Client: The target is aspartyl-tRNA amidotransferase from Candidatus Magasanikbacteria.

Target sequence: MSIRNDSKIMSLKVILLEDQKAAMKARDSEKLSVLRMLASEIKNKEIDAKQELDDSAIIKVIGSQVKKLKDALQDFVSAGRSDLQEQTQKEIEILNAYLPEQMSEEKLRELVMNIIAEVSANGKEDFPKVMGLAMQRTQGVADGNQVKEIVMQLLET

Starting minibinder: SKIEELKEILEELHDLLAEAIKAQKRLNKIRDKGYEAFEGDEEKLEELFEISTDAQGKMFKLTIGIRPLIVMVRREIDKLEEEEAKQ

Co-folded model of the target and the binder:
């Protein structure tokens, strides 16, 4: 059943806004800074797209930020910068709270194999159909580049 | 050498990021003192929070922007070191 006319519909955008308000009341400046940055990135994406972002698009924005932080974290560990390491990990933890649990590579491969069997895909010419279903079914729980690589790999066999 | 130049740049970027983070934390401490100084004055507390939060957000965006530069420089160092190891 579609939920309409209920101001308590808990879309991710609403959750982020409510958590921003709660961080303000709690004077939690670190969490507030992260959430305000997300709000700014979401707004920029909405201006560019000329429409509001749905939950899957917001999850992609959050995931992109987490990836950037994790890439930098690798350097901080290698460089022995524990100060940068600790701060970066705190920021990752705040963002991770809004991401769904990510699908393992093993489960992603299984899902793609099931899709291939479901639509009787035989090769690269079926890539768009398999890829479309895979992206739809992994929205928010798998990296799109990883899905693409796995679909390509499994359609080549 | 180019590798040594990039390693020096990387160290400077690490220090710059650490300084930005320290500045963010200092702003938080200043704001906390302001909350105590303006206790009981709801209008001043709201104004302090809005202004300091805006400043904090801009400083946070700076730290977000510095990190991709760090990753780019590190990857170039790794690439050049790998190329040297093959020779």
């Amino acid at each position: 059943m579609s939920i309409r006319n209920d101001s308590k519909i808990m879309s991710l955008k609403v959750i982020l806004l409510e958590d921003q308000k709660a961080a303000m009341k709690a004077r939690d400046s670190e969490k507030l800074s992260v959430l305000r940055m997300l709000a700014s990135e979401i707004k920029n994406k909405e201006i560019d797209a000329k429409q509001e972002l749905d939950d899957s698009a917001i999850i992609k924005v959050i995931g992109s930020q987490v990836k950037k932080l994790k890439d930098a974290l690798q350097d901080f560990v290698s460089a022995g910068r524990s100060d940068l390491q600790e701060q970066t990990q705190k920021e990752i933890e705040i963002l991770n709270a809004y991401l769904p649990e990510q699908m393992s590579e093993e489960k992603l491969r299984e899902l793609v194999m099931n899709i291939i069997a479901e639509v009787s895909a035989n090769g690269k010419e079926d890539f768009p159909k398999v890829m479309g279903l895979a992206m739809q079914r992994t929205q928010g729980v798998a990296d799109g580049n990883q899905v693409k690589e796995i679909v390509m790999q499994l359609l080549e066999t | 050498s180019k590798i040594e130049e990039l390693k020096e740049i990387l160290e400077e970027l690490h220090d710059l990021l650490a300084e930005a983070i320290k500045a963010q934390k200092r702003l938080n401490k200043i704001r906390d003192k302001g909350y105590e100084a303006f206790e009981g004055d709801e209008e001043k507390l709201e104004e302090l929070f809005e202004i300091s939060t805006d400043a904090q957000g801009k400083m946070f965006k700076l730290t977000i922007g510095i990190r991709p530069l760090i990753v780019m420089v590190r990857r170039e160092i790794d690439k050049l070191e790998e190329e040297e190891a093959k020779q």

Consultant: All structures and effects here are computed predictions, and real binding may differ.

Client: What happens with binder edits Asp32 to Glu and Arg67 to Lys? Asp32 has no steady contact, while Arg67 touches target Leu69 and Ala72, hydrogen-bonds to Thr88 and pairs with Glu91.

Consultant: The modelled interface improves, making this the current lead. Lys67 keeps both polar links and trades target Leu69 for Phe76. Glu32 forms a salt bridge with target Arg27, perhaps through its longer reach.

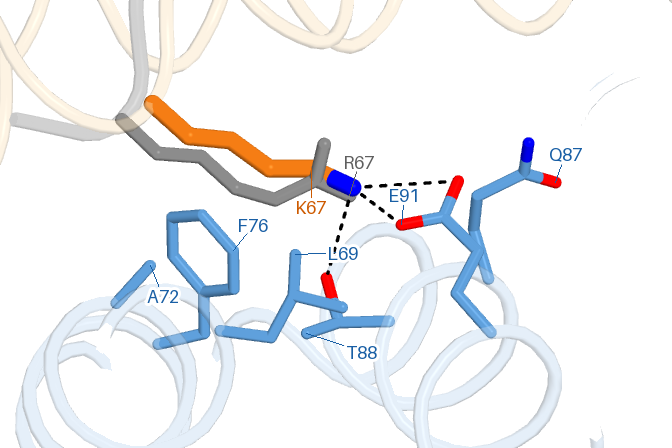
Arg67 to Lys near Thr88 and Glu91, with the old side chain gray, the new orange and target residues blue. In every panel, a dashed line is a polar contact in that particular model; a bond that most other predictions lack is treated as absent in the text.

Client: And His14 to Arg with Asp54 to Glu? His14 hydrogen-bonds to target Asp75 and touches Phe76, Arg81 and Leu84; Asp54 has no steady partner.

Consultant: This mutant is expected to enhance affinity, so both edits stay. Arg14 bridges to target Asp75 and lies against Ala79, Arg81 and Leu84. Glu54 finds no partner, suggesting the new charge pair matters more.

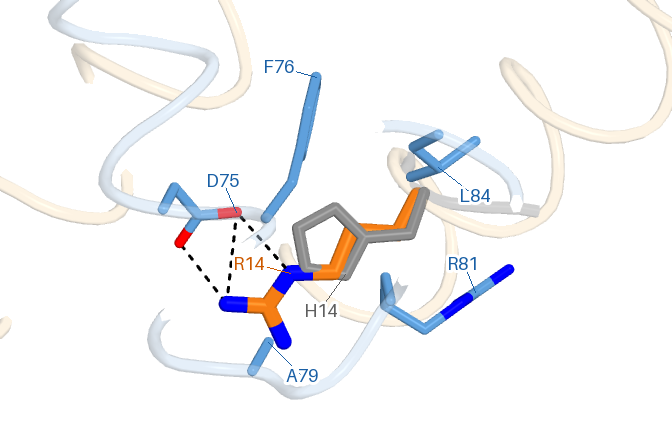
His14 to Arg beside target Asp75, Ala79, Arg81 and Leu84.

Client: What about Glu11 to Asp and Lys67 to His? Glu11 pairs with target Arg81, and Lys67 with Thr88 and Glu91.

Consultant: The modelled interaction gets much weaker, and neither is kept. All those links disappear, though His67 touches target Ala72 and Phe76. Both replacements may be too short, and histidine is mostly uncharged.

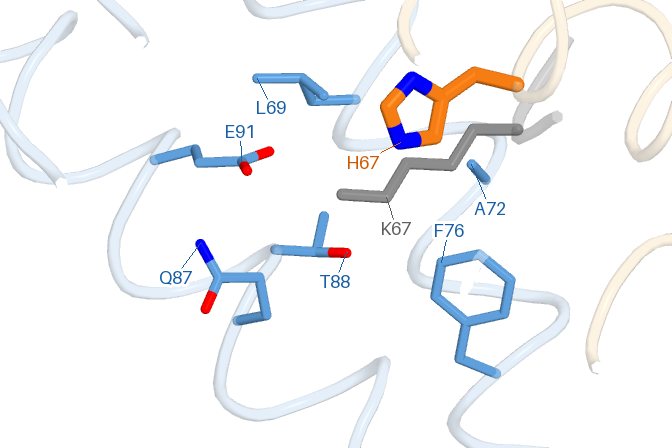
Lys67 to His near target Ala72, Phe76, Thr88 and Glu91.

Client: Suppose we combine Gln56 to Gly, Lys67 to Arg and Lys79 to Arg? Gln56 grazes target Ser29 and Ser33, Lys67 holds Thr88 and Glu91, and Lys79 lacks steady contact.

Consultant: The modelled interface improves, and this becomes the current lead. Arg67 keeps the polar links and regains target Leu69, while Gly56 and Arg79 offer little contact. Binder Glu50 also gains a bridge to target Arg36. Closer seating could explain it, but no edit earns individual credit.

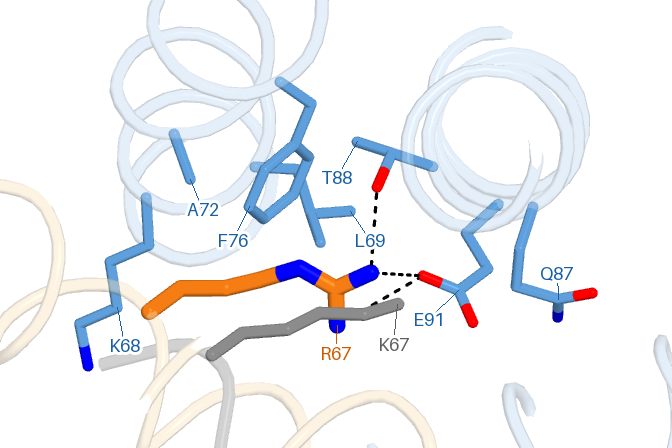
Lys67 to Arg among target Leu69, Ala72, Thr88 and Glu91.

Client: How does Pro68 to Val fare? This proline, in the binder's second helix, rests against target Lys68.

Consultant: The modelled interaction gets stronger, and the edit carries forward. Valine keeps that contact, and binder Arg67 now reaches target Phe76. Proline cannot donate a backbone hydrogen bond, so replacing it probably regularizes the helix.

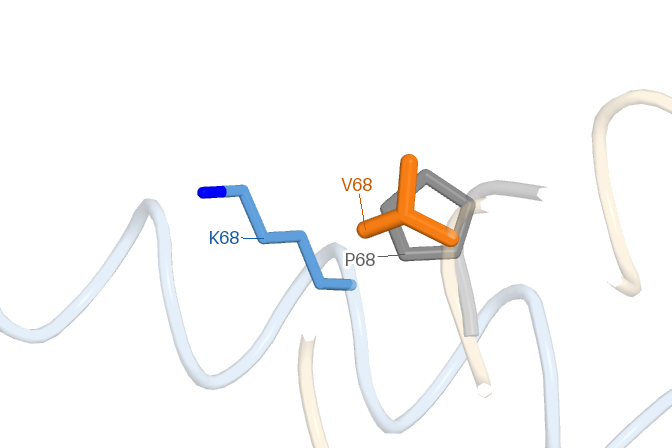
Pro68 to Val beside target Lys68.

Client: And Arg26 to Lys with Lys61 to Arg? Arg26 has no steady partner; Lys61 touches target Met37 and pairs with Glu41.

Consultant: Predicted affinity is essentially unchanged, so the current lead stands. Lys26 stays unengaged and Arg61 keeps both contacts, suggesting either long, positive side chain serves.

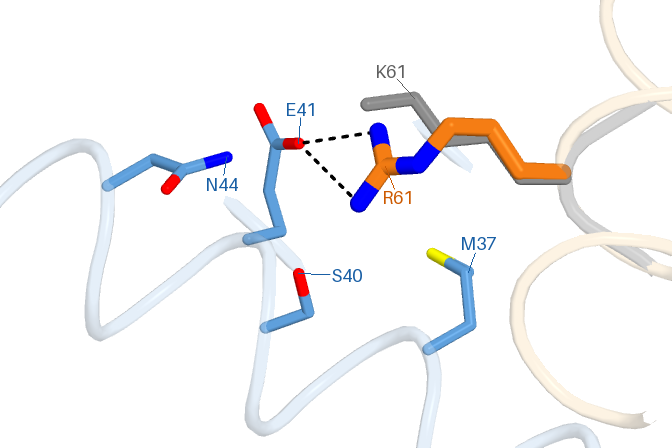
Lys61 to Arg near target Met37 and Glu41.

Client: What of Leu17 to Ile and Arg75 to Thr? Leu17 meets target Phe76 and Leu84. Binder Arg75 pairs with target Asp71 but sits near Lys67.

Consultant: The modelled interface holds level, and neither is adopted. Ile17 retains only Leu84, Thr75 loses contact, and binder Glu11 leaves target Arg81. Relief of repulsion from target Lys67 may offset the losses.

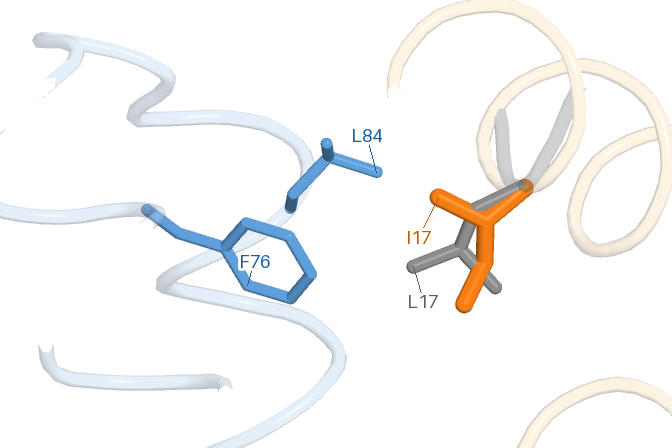
Leu17 to Ile beside target Phe76 and Leu84.

Client: Take Ile21 to Thr, Glu32 to Thr and Gly56 to Tyr. Ile21 rests on target Gln87, Glu32 now only brushes Arg27 and Ser29, and Gly56 grazes Ser33.

Consultant: These are expected to reduce affinity sharply and are dropped. Thr21 keeps Gln87, Thr32 loses contact and Tyr56 presses on Ser33. Binder Arg31, Glu50 and Thr53 lose links to target Ser29, Arg36 and Leu32, respectively. The bulky ring may wedge the helices apart, though its effect is not isolated.

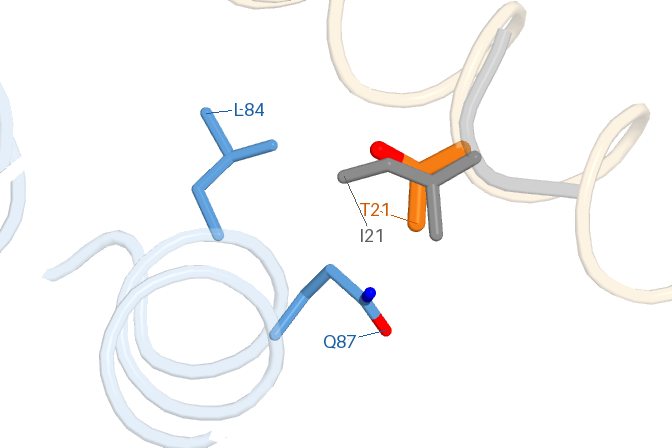
Ile21 to Thr near target Leu84 and Gln87.

Client: How about Gln24 to Glu and Phe49 to Met? Gln24 skims target Glu91, and Phe49 covers Met24 and Leu32.

Consultant: The modelled interaction stays about as strong, leaving the current lead in place. Glu24 puts like charge near Glu91, and Met49 only brushes Met24. The contacts don't explain why this costs nothing apparent.

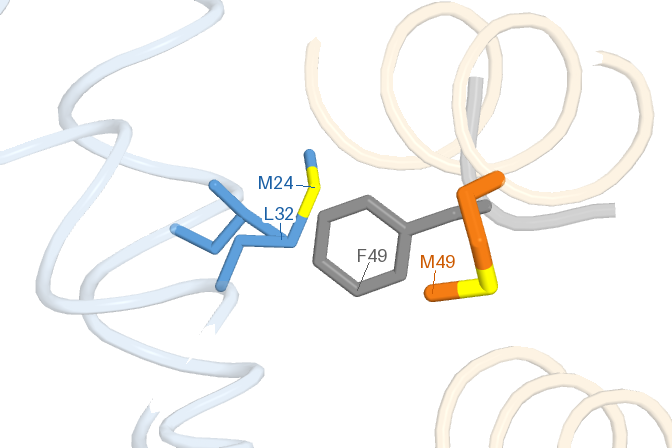
Phe49 to Met beside target Met24 and Leu32.

Client: And Ile70 to Trp? The isoleucine lies against target Asp75 and Phe76.

Consultant: The modelled interface deteriorates badly, so Ile70 stays. Tryptophan touches the same residues, but binder Arg14 loses target Asp75 and Ala79, and binder Glu11 loses target Arg81. The large ring probably crowds out this neighboring charge network.

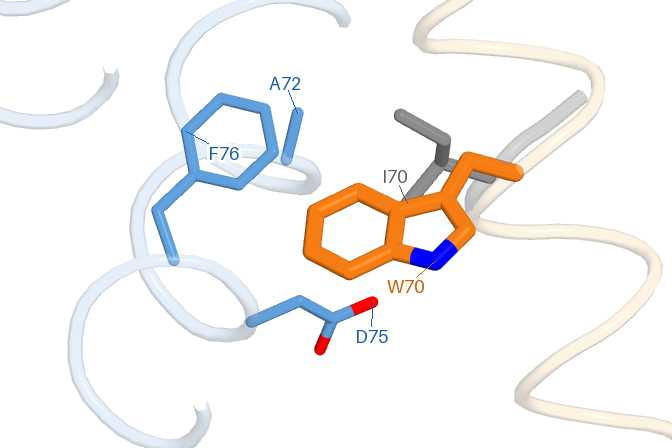
Ile70 to Trp near target Ala72, Asp75 and Phe76.

Client: What about Ile21 to Met, Phe49 to Leu and Glu50 to Tyr? The originals contact target Gln87, the Met24 and Leu32 patch, and Arg36, respectively.

Consultant: Little change in affinity is expected, and none is kept. Met21 adds target Leu84, Leu49 keeps only Met24, and Tyr50 gives up the salt bridge. Binder Tyr35 gains a hydrogen bond to target Met24's backbone, so gains and losses may cancel.

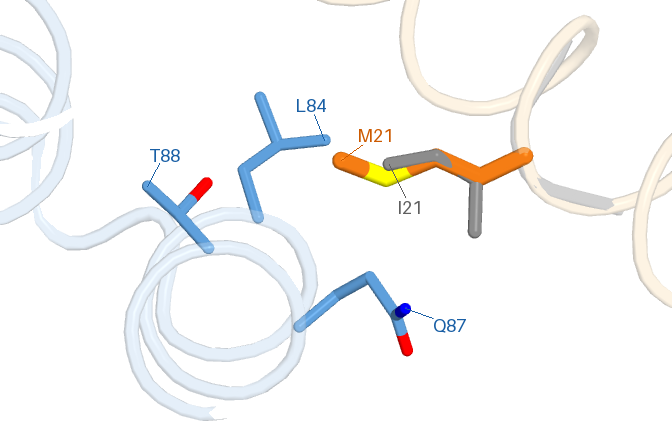
Ile21 to Met near target Leu84, Gln87 and Thr88.

Client: And Leu10 to Ile with Gly56 to Ala? They only graze target Asp75 and Ser33, respectively.

Consultant: The modelled interface is much the same, so the current lead remains. Both contacts stay marginal, although binder Arg31 loses its hydrogen bond to target Ser29. Such modest edits seem easily accommodated.

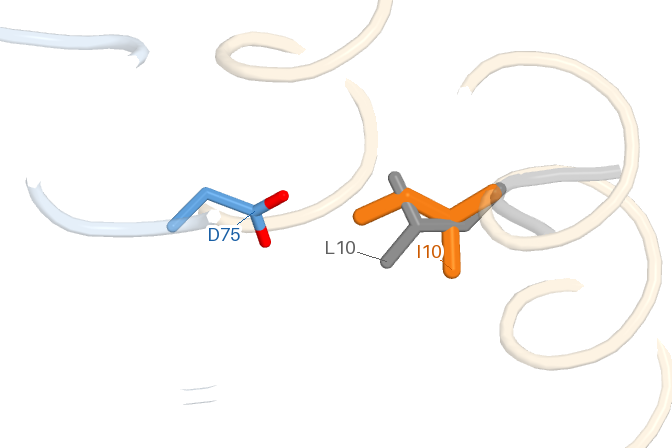
Leu10 to Ile beside target Asp75.

Client: What does Gly57 to Ala do? The glycine makes glancing contact with target Ser33, Arg36 and Met37.

Consultant: Predicted affinity hardly moves, and Gly57 stays. The added methyl settles against Arg36 and Met37, but is probably too small a gain to matter.

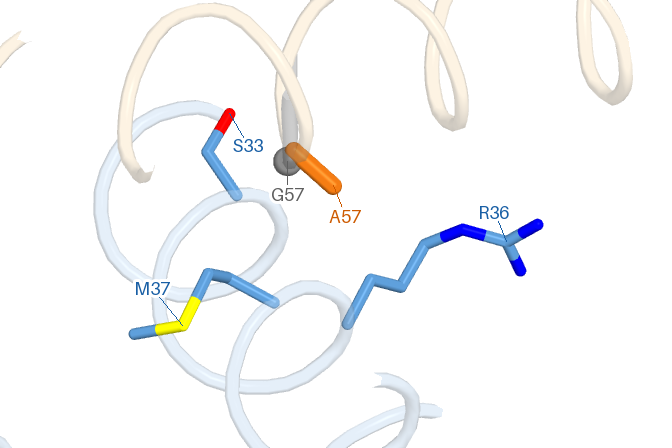
Gly57 to Ala near target Ser33, Arg36 and Met37.

Client: How does Arg14 to Trp fare? Arg14 pairs with target Asp75 and touches Ala79, Arg81 and Leu84.

Consultant: The modelled interaction gets weaker, so arginine is retained. Tryptophan meets target Phe76 and Ala79 but cannot pair with Asp75, and binder Glu11 loses target Arg81. Aromatic packing apparently cannot replace those salt bridges.

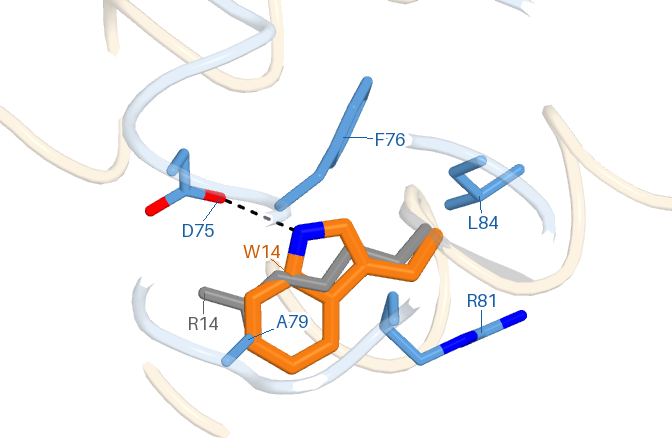
Arg14 to Trp near target Asp75, Phe76, Ala79 and Arg81.

Client: And Arg14 to Glu with Arg67 to Lys? Arg14 bridges to target Asp75; Arg67 engages Leu69, Ala72, Phe76, Thr88 and Glu91.

Consultant: A large reduction in affinity is expected, and both are discarded. Lys67 loses only Leu69. Glu14 abandons Asp75 for target Arg81, which loses binder Glu11 and Asp15, and binder Glu50 loses target Arg36. Since earlier leads tolerate Lys67, the charge reversal is the likelier cause.

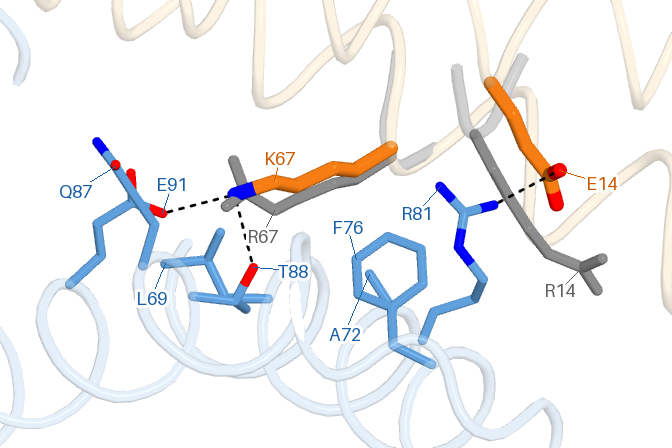
Arg67 to Lys and Arg14 to Glu near target Phe76, Arg81, Thr88 and Glu91.

Client: Which design comes out best overall?

Consultant: The mutant that introduces Val68, whose modelled interface is confidently predicted and greatly improved over the start. It also carries Arg14, Glu32, Glu54, Gly56 and Arg79, with Arg67 restored.

Final sequence: SKIEELKEILEELRDLLAEAIKAQKRLNKIREKGYEAFEGDEEKLEELFEISTEAGGKMFKLTIGIRVLIVMVRREIDRLEEEEAKQ

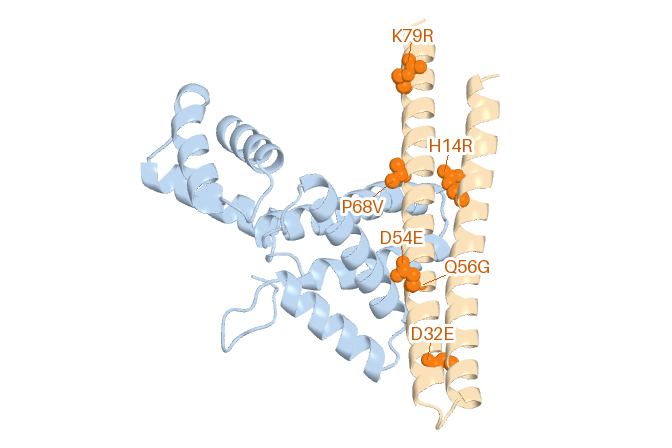
The final complex, with the target pale blue, the binder pale orange and changed side chains as orange spheres.

Client: So what does this target want from a binder?

Consultant: The predictions favor long, positive side chains at two binder positions: arginine at 14 for target Asp75, and arginine or lysine at 67 for Thr88 and Glu91. Acidic binder residues 11 and 15 complement target Arg81, and 50 and 54 complement Arg36.

Binder Leu17, Ile70 and Val71 supply hydrophobic packing around target Ala72, Phe76 and Leu84. Phe60, never varied, covers target Val34 and Met37. Valine is favored over proline at binder 68, while 49 and 61 tolerate similar side chains.

The predictions disfavor tryptophan at binder 14 or 70. Less certainly, since these edits come in combinations, they argue against negative charge at 14, shorter residues at 11 and 67, and bulk at 56.